Designing a minibinder against a bacterial ferredoxin

A binder at this site has to cover greasy side chains while also satisfying backbone groups and charges that would otherwise face water. The target is a bacterial ferredoxin, a member of a family of iron–sulfur electron carriers, and the design is a helical minibinder of 63 residues.

Target sequence: MRVKRLIKDESKCIGCGKCEEACSQAYFKENNPEKSRVRVEGMGEWNKLTICTQCGACMEVCPTLALQRDKNGVVKLNKKDCVGCFMCVGFCPEDAMMQHDDEREPFKCVACGICVDACPTGALSIREF

Starting binder sequence: LNHFYRFLMSQLILVFLILRRENRKEQIKIGREMKRVDKNDPEAPMRIVDKAMELVEKYLQQA

Backbone model:
């Protein structure tokens, strides 16, 4: 199975946050970096991008199998099956399984490409493996 | 013996203990403690189960 996922190049990231704005606006209807499924953190002289690699670690820890791959290999959360234990948030090796106090379930990047379109420098792209 | 059943049982018990906590930071911390598995080891799936059982024992003692 091919896996569609986001790819990062931190050397091109200028820390502008347009990816977080576009992502949080698309999925939560508000400009809120804390509700973005991709994250930018200034590290002084460089910028750290946190992205989901679609590795599937969250599926391995989910007790109700609420996380499964779609036809493109993208791991998606079925809210019907999620019990809100947040183990997958702590287990994620990339720290890219997100949570917010307003939300009863965790959330993650689904490789939609909205942040790629918003990025002015090409620091983000979509690729299939 | 059966890695899949052991995995499910350990995870179900852990979820029960986690959901009894009403502090999301504590819930996330338990998931982080599971992450201490060496992914380069071919026995890594079994060690995830062993780690889950260790955490069940730890958090039962705190109840």
């Amino acid at each position: 199975m091919r896996v569609k996922r986001l790819i990062k190049d931190e050397s091109k990231c200028i820390g502008c946050g347009k990816c977080e704005e576009a992502c949080s606006q698309a999925y939560f209807k508000e400009n809120n970096p804390e509700k973005s499924r991709v994250r930018v953190e200034g590290m002084g002289e460089w910028n750290k991008l946190t992205i989901c690699t679609q590795c599937g670690a969250c599926m391995e820890v989910c007790p109700t199998l609420a996380l499964q791959r779609d036809k493109n290999g993208v791991v998606k959360l079925n809210k019907k099956d999620c019990v809100g234990c947040f183990m997958c948030v702590g287990f994620c090796p990339e720290d890219a399984m997100m949570q917010h106090d307003d939300e009863r379930e965790p959330f993650k990047c689904v490789a939609c490409g909205i942040c790629v379109d918003a990025c002015p420098t090409g620091a983000l792209s979509i690729r299939e493996f | 013996l059966n890695h899949f059943y052991r995995f499910l049982m350990s995870q179900l018990i852990l979820v029960f203990l986690i959901l009894r906590r009403e502090n999301r930071k504590e819930q996330i911390k338990i998931g982080r403690e599971m992450k201490r598995v060496d992914k380069n080891d071919p026995e890594a799936p079994m060690r995830i189960v062993d780690k889950a059982m260790e955490l069940v024992e730890k958090y039962l003692q705190q109840a």

On the target, short helices present Val61, Met87, Val89 and Phe91, while loops supply Pro63, Phe86, Asp95 and Gln99. The starting binder lays its first two helices across this surface. Below, residues numbered 60 or higher belong to the target, and lower numbers to the binder. Each variant is compared with its parent, the best design so far. All structures and outcomes here are computed predictions, not laboratory measurements.

1. Ile13→Leu and Val15→Ala, both in the first helix, score above the starting design. Leu13 rests on the target's Pro63, where isoleucine had no stable contact, while Ala15 gives up valine's hold on Pro63 and Cys85. Binder Tyr5 and Arg6 also gain contacts, so the helix may sit differently. Both substitutions are carried forward.

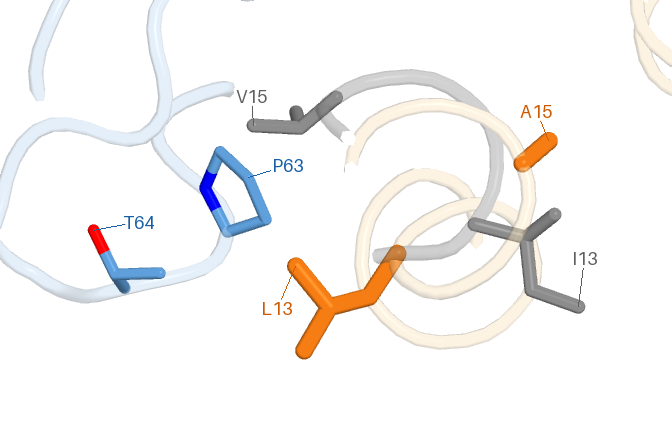
Ile13→Leu and Val15→Ala near Pro63 and Thr64, with the old binder laid onto the new pose, old side chains gray, new ones orange and target residues blue. Dashes in these pictures mark polar contacts in a single prediction; the discussion ignores those that don't recur across predictions.

2. Gly31→Ala, in the second helix, scores far above the parent. Glycine only grazes the target, whereas alanine's methyl group settles against Gly90 and Phe91. Binder Met9 and Leu12 gain hydrophobic contacts too, although Tyr5 and Arg6 lose some. The methyl probably fills a small gap and steadies the helix, and Ala31 stays.

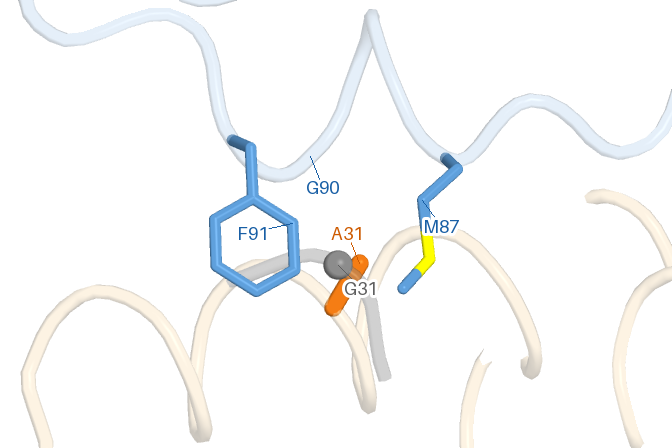
Gly31→Ala beside the target's Met87, Gly90 and Phe91.

3. With Tyr5→Ile and Met34→Ile, predicted binding is greatly reduced. Position 5 has no lasting contact either way, and Ile34 still meets the target's Phe91. The pose shifts, however, and Met9 and Leu12 lose their recent gains. A branched side chain may fit beside the ring less well than flexible methionine, but either substitution could be responsible.

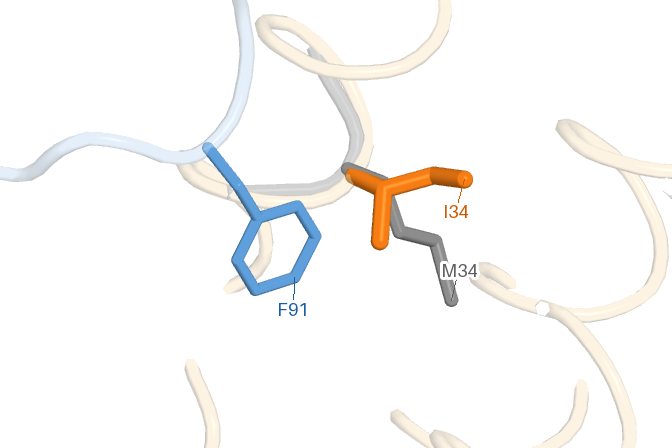
Met34→Ile next to the target's Phe91.

4. Arg20→Gln, in the loop between the helices, and Gln27→Asn, in the second helix, score far below the parent. Asn27 preserves the hydrogen bond to the target's Cys85 backbone and adds contact with Met87. Gln20 loses arginine's faint touch on Val83 through Cys85, and neighboring Arg21 loses Gly84 and a salt bridge to Glu105, which suggests a disturbed loop.

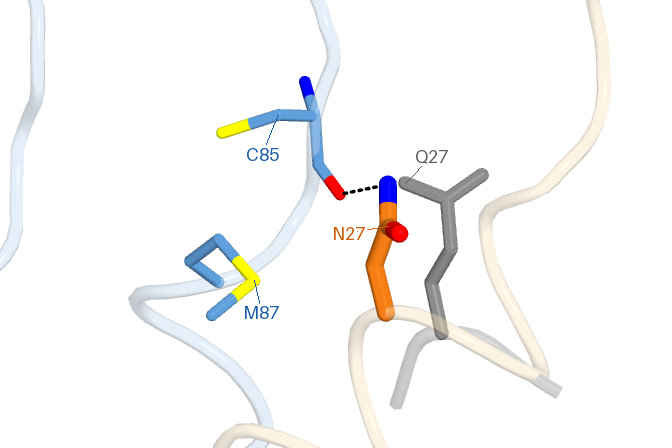
Gln27→Asn with the target's Cys85 and Met87.

5. Arg20→Ala with Arg32→Glu also scores far below the parent. No reliable pose emerges, so the new contacts cannot be read. Arg32, on the second helix, had lain against Gly90 and paired with the target's Asp95. Glutamate could repel that carboxylate, though the loop substitution may matter too.

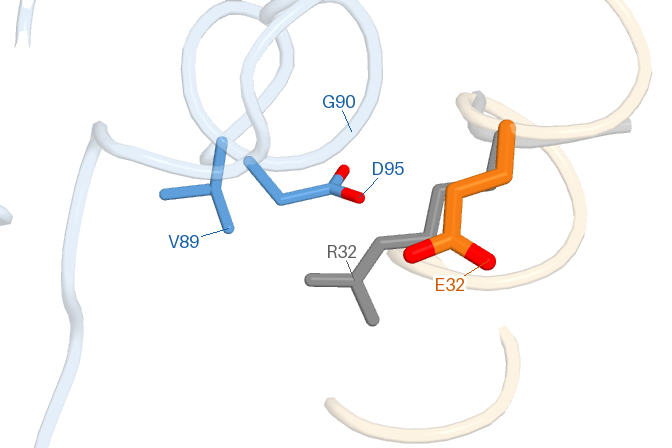
Arg32→Glu near the target's Val89, Gly90 and Asp95.

6. Predicted binding is improved by Met9→Arg, Leu13→Ile, Lys35→Arg and Pro42→His together. Arg9 and the restored Ile13 keep their predecessors' contacts, and both reach the target's Val61. Arg35 retains lysine's Phe91 contact, Asp95 salt bridge and hydrogen bonds to the Gly90 and Cys92 backbone, and now also lies against Cys92 and Pro93. His42, in the third helix, has no stable contact. Broader coverage plausibly explains the gain, and all four enter the parent with the credit undivided.

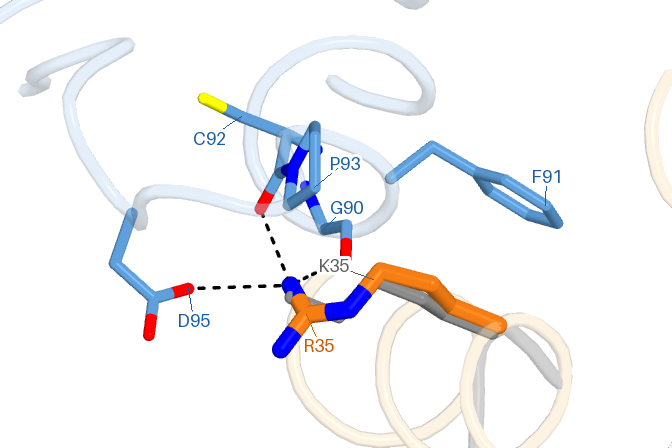
Lys35→Arg among the target's Gly90, Phe91, Cys92, Pro93 and Asp95.

7. Arg9→His scores below the parent. Histidine still touches the target's Phe91 but no longer Val61, and Ile13 loses Val61 as well. Arginine's long side chain seems useful for spanning the two hydrophobic residues.

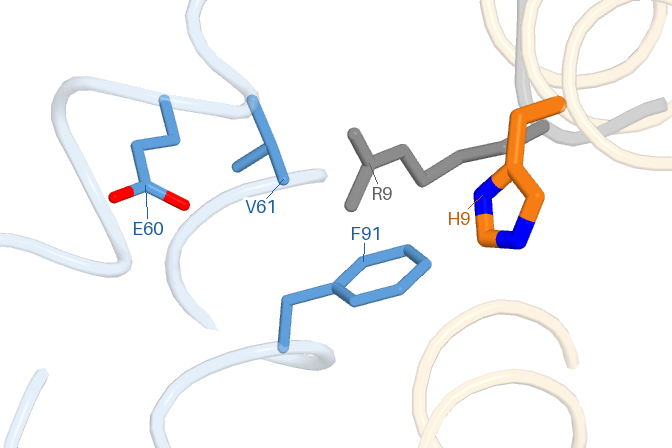
Arg9→His near the target's Glu60, Val61 and Phe91.

8. Gln27→Val and Ile28→Tyr, neighbors in the second helix, leave predicted binding sharply reduced. Val27 cannot form glutamine's hydrogen bond to the Cys85 backbone. Tyr28 gains one to Gln99 but gives up isoleucine's contact with Phe86, and the first helix loses Val61. The bulky ring may displace the binder, although the pair cannot establish that.

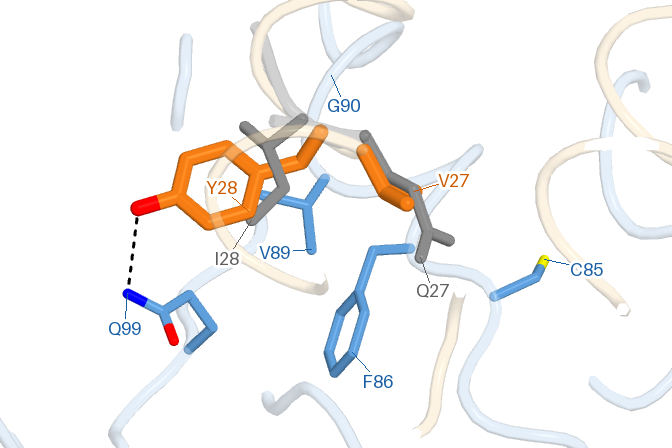
Ile28→Tyr and Gln27→Val with the target's Cys85, Phe86, Val89, Gly90 and Gln99.

9. Lys25→Gln with Gln27→Glu scores below the parent. Gln25 trades a glancing contact with the target's Asp101 for a hydrogen bond to Gln99. Glu27 loses the bond to the Cys85 backbone, and Arg21 loses its backbone bond to Gly84. A carboxylate is probably a poor match beside Cys85 and Phe86, where it has no charged partner.

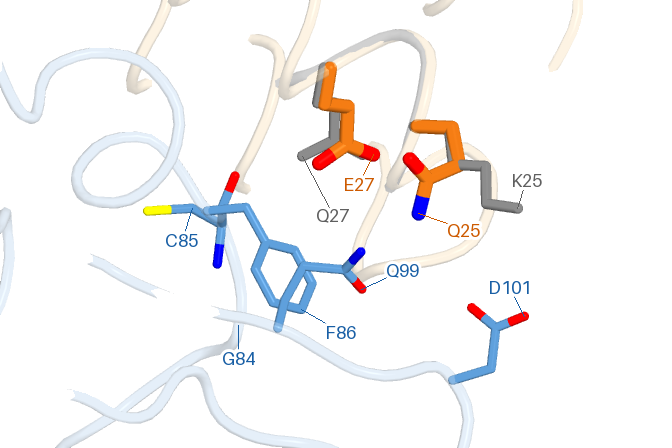
Gln27→Glu and Lys25→Gln near the target's Gly84, Cys85, Phe86, Gln99 and Asp101.

10. For Ile13→Val and Phe16→Gln, in the first helix, predicted binding is greatly reduced. The shorter Val13 keeps Pro63 and Met87 but misses Val61. Gln16 touches Cys85 and Met87 just as phenylalanine did, yet puts a polar amide against them. Both substitutions remove hydrophobic surface, the likely cost.

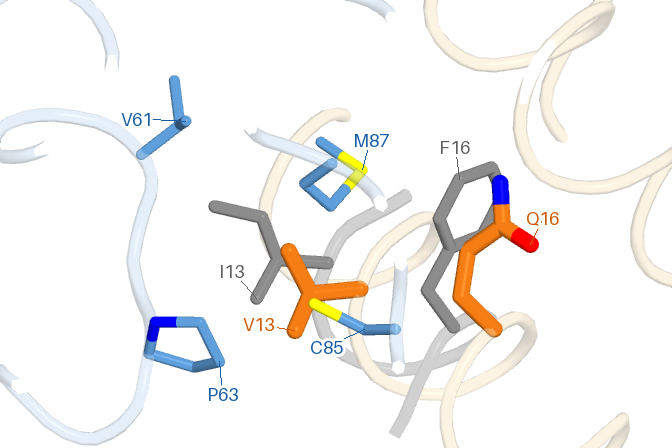
Ile13→Val and Phe16→Gln against the target's Val61, Pro63, Cys85 and Met87.

11. Arg32→Lys leaves predicted binding essentially unchanged. Lysine still lies on Gly90 but forms no salt bridge with Asp95. That bridge appears dispensable, perhaps because Arg35 already pairs with the same aspartate. The parent keeps Arg32.

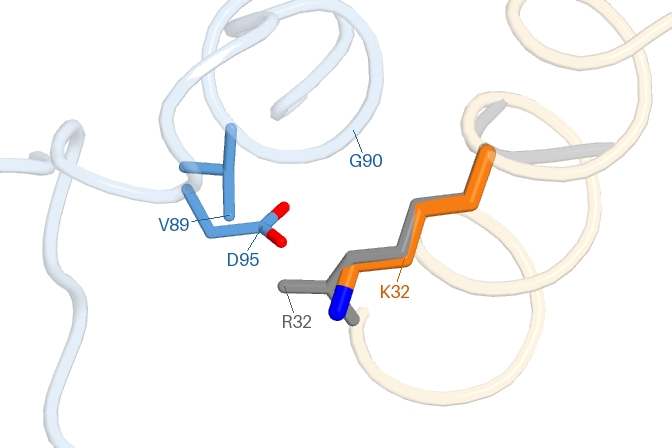
Arg32→Lys near the target's Val89, Gly90 and Asp95.

12. Leu12→Asn and Phe16→His score far below the parent. Both original residues cover the target's Met87, and the variant has no dependable pose. Making successive helical turns polar probably removes much of what holds the first helix down.

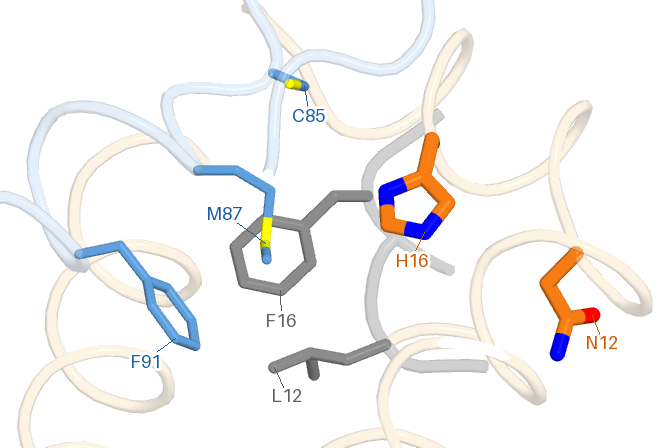
Phe16→His and Leu12→Asn laid onto the parent's pose, near the target's Cys85, Met87 and Phe91.

13. Gln27→Val with Pro45→Ala scores above the parent. Val27 exchanges the Cys85 hydrogen bond for hydrophobic contact with Phe86, and Arg20 settles along Val83, Gly84 and Cys85. Ala45 makes no stable target contact, though replacing proline may steady the third helix. Both are kept. Since Val27 also appears in variant 8, Tyr28 becomes the likelier liability there.

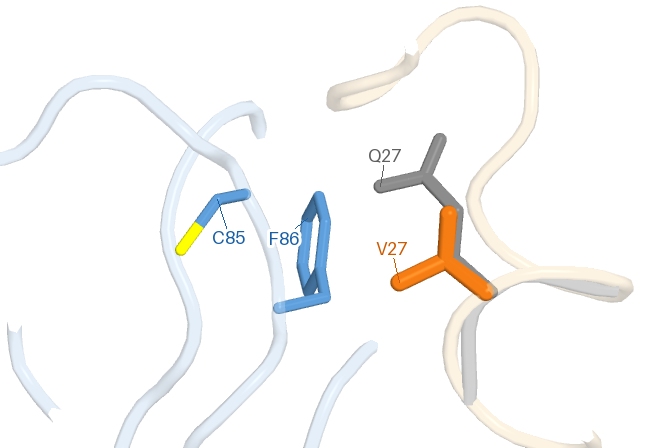
Gln27→Val beside the target's Cys85 and Phe86.

14. With Tyr5→Leu and Met34→Asp, the design scores far below the parent. Position 5 loses only a marginal contact, but Asp34 scarcely reaches the Phe91 ring that methionine covered. Arg9 also loses its salt bridge to Glu60, and both it and Ile13 leave Val61. A short, charged residue probably suits this greasy spot badly, though Tyr5 changes here too, as in variant 3.

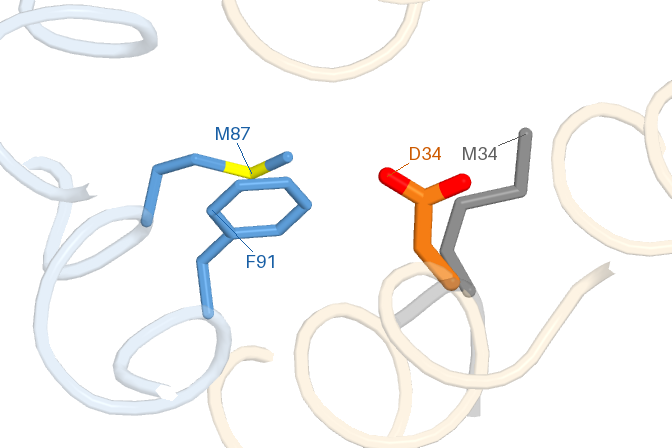
Met34→Asp near the target's Met87 and Phe91.

15. Leu12→Asn, Phe16→Tyr, Arg32→Lys and Arg36→Val together leave predicted binding much reduced. Tyr16 touches more of the target, adding Pro63 and Cys85, but Asn12 abandons Met87, and positions 32 and 36 both lose their salt bridges to Asp95. Lys32 alone was tolerated in an earlier parent, which casts more suspicion on the other three.

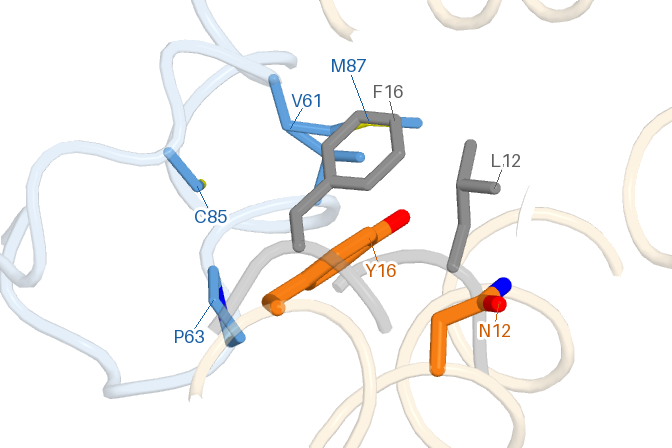
Phe16→Tyr and Leu12→Asn near the target's Val61, Pro63, Cys85 and Met87, with the old binder laid onto the new pose.

16. Ile13→Tyr, Arg24→Tyr, Val27→Thr and Met34→Ser score far below the parent. Tyr13 retains only Pro63, while Thr27 and Ser34 no longer nestle against Phe86 and Phe91. Tyr24 hydrogen-bonds to Asp101 but forfeits arginine's bonds to Gln99 and the backbone of His100 and Glu103. With losses on both helices, no single cause stands out.

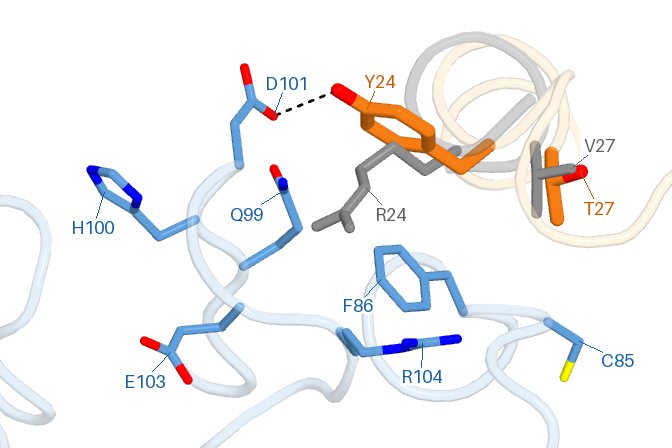
Arg24→Tyr and Val27→Thr with the target's Cys85, Phe86, Gln99, His100, Asp101, Glu103 and Arg104.

17. Arg35→Val reduces predicted binding. Valine keeps only the contact with Phe91, losing the backbone hydrogen bonds, the packing against Cys92 and Pro93, and the Asp95 salt bridge. Hydrophobic contact alone seems insufficient here.

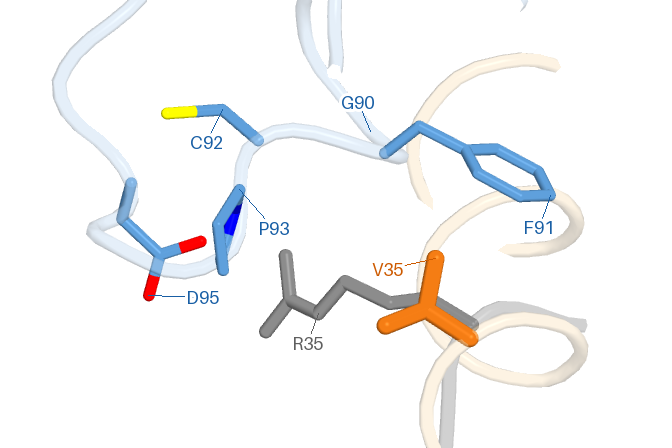
Arg35→Val among the target's Gly90, Phe91, Cys92, Pro93 and Asp95.

The best design is variant 13, which scores far above the start and has a confidently predicted interface. It carries Met9→Arg, Val15→Ala, Gln27→Val, Gly31→Ala, Lys35→Arg, Pro42→His and Pro45→Ala.

Final binder sequence: LNHFYRFLRSQLILAFLILRRENRKEVIKIAREMRRVDKNDHEAAMRIVDKAMELVEKYLQQA

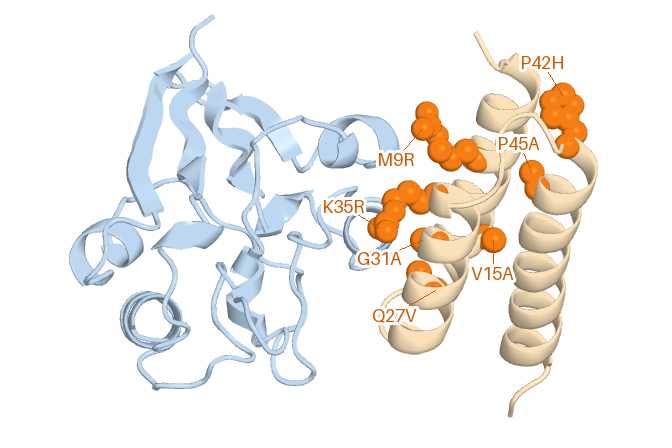
The final complex, with the target pale blue, the binder pale orange and side chains that differ from the start as orange spheres.

The predictions favor a hydrophobic center with long, positively charged side chains around it. Binder Leu12, Ile13 and Phe16 cover the target's Met87, with Ile13 extending to Val61 and Pro63. Val27 and Ile28 meet Phe86, while Ala31 and Met34 meet Phe91. At the edges, Arg9 spans Glu60 to Phe91, Arg20 and Arg21 follow the loop around Gly84, Arg24 bonds to Gln99 and nearby backbone, and Arg32, Arg35 and Arg36 pair with Asp95.

Single substitutions give the firmest guidance, favoring alanine over glycine at 31, arginine over histidine at 9 and arginine over valine at 35, with either arginine or lysine at 32. The combined substitutions argue more tentatively against polar residues at 12, 16 and 34, acidic ones at 27 and 32, tyrosine at 13, 24 and 28, and shortening Arg20.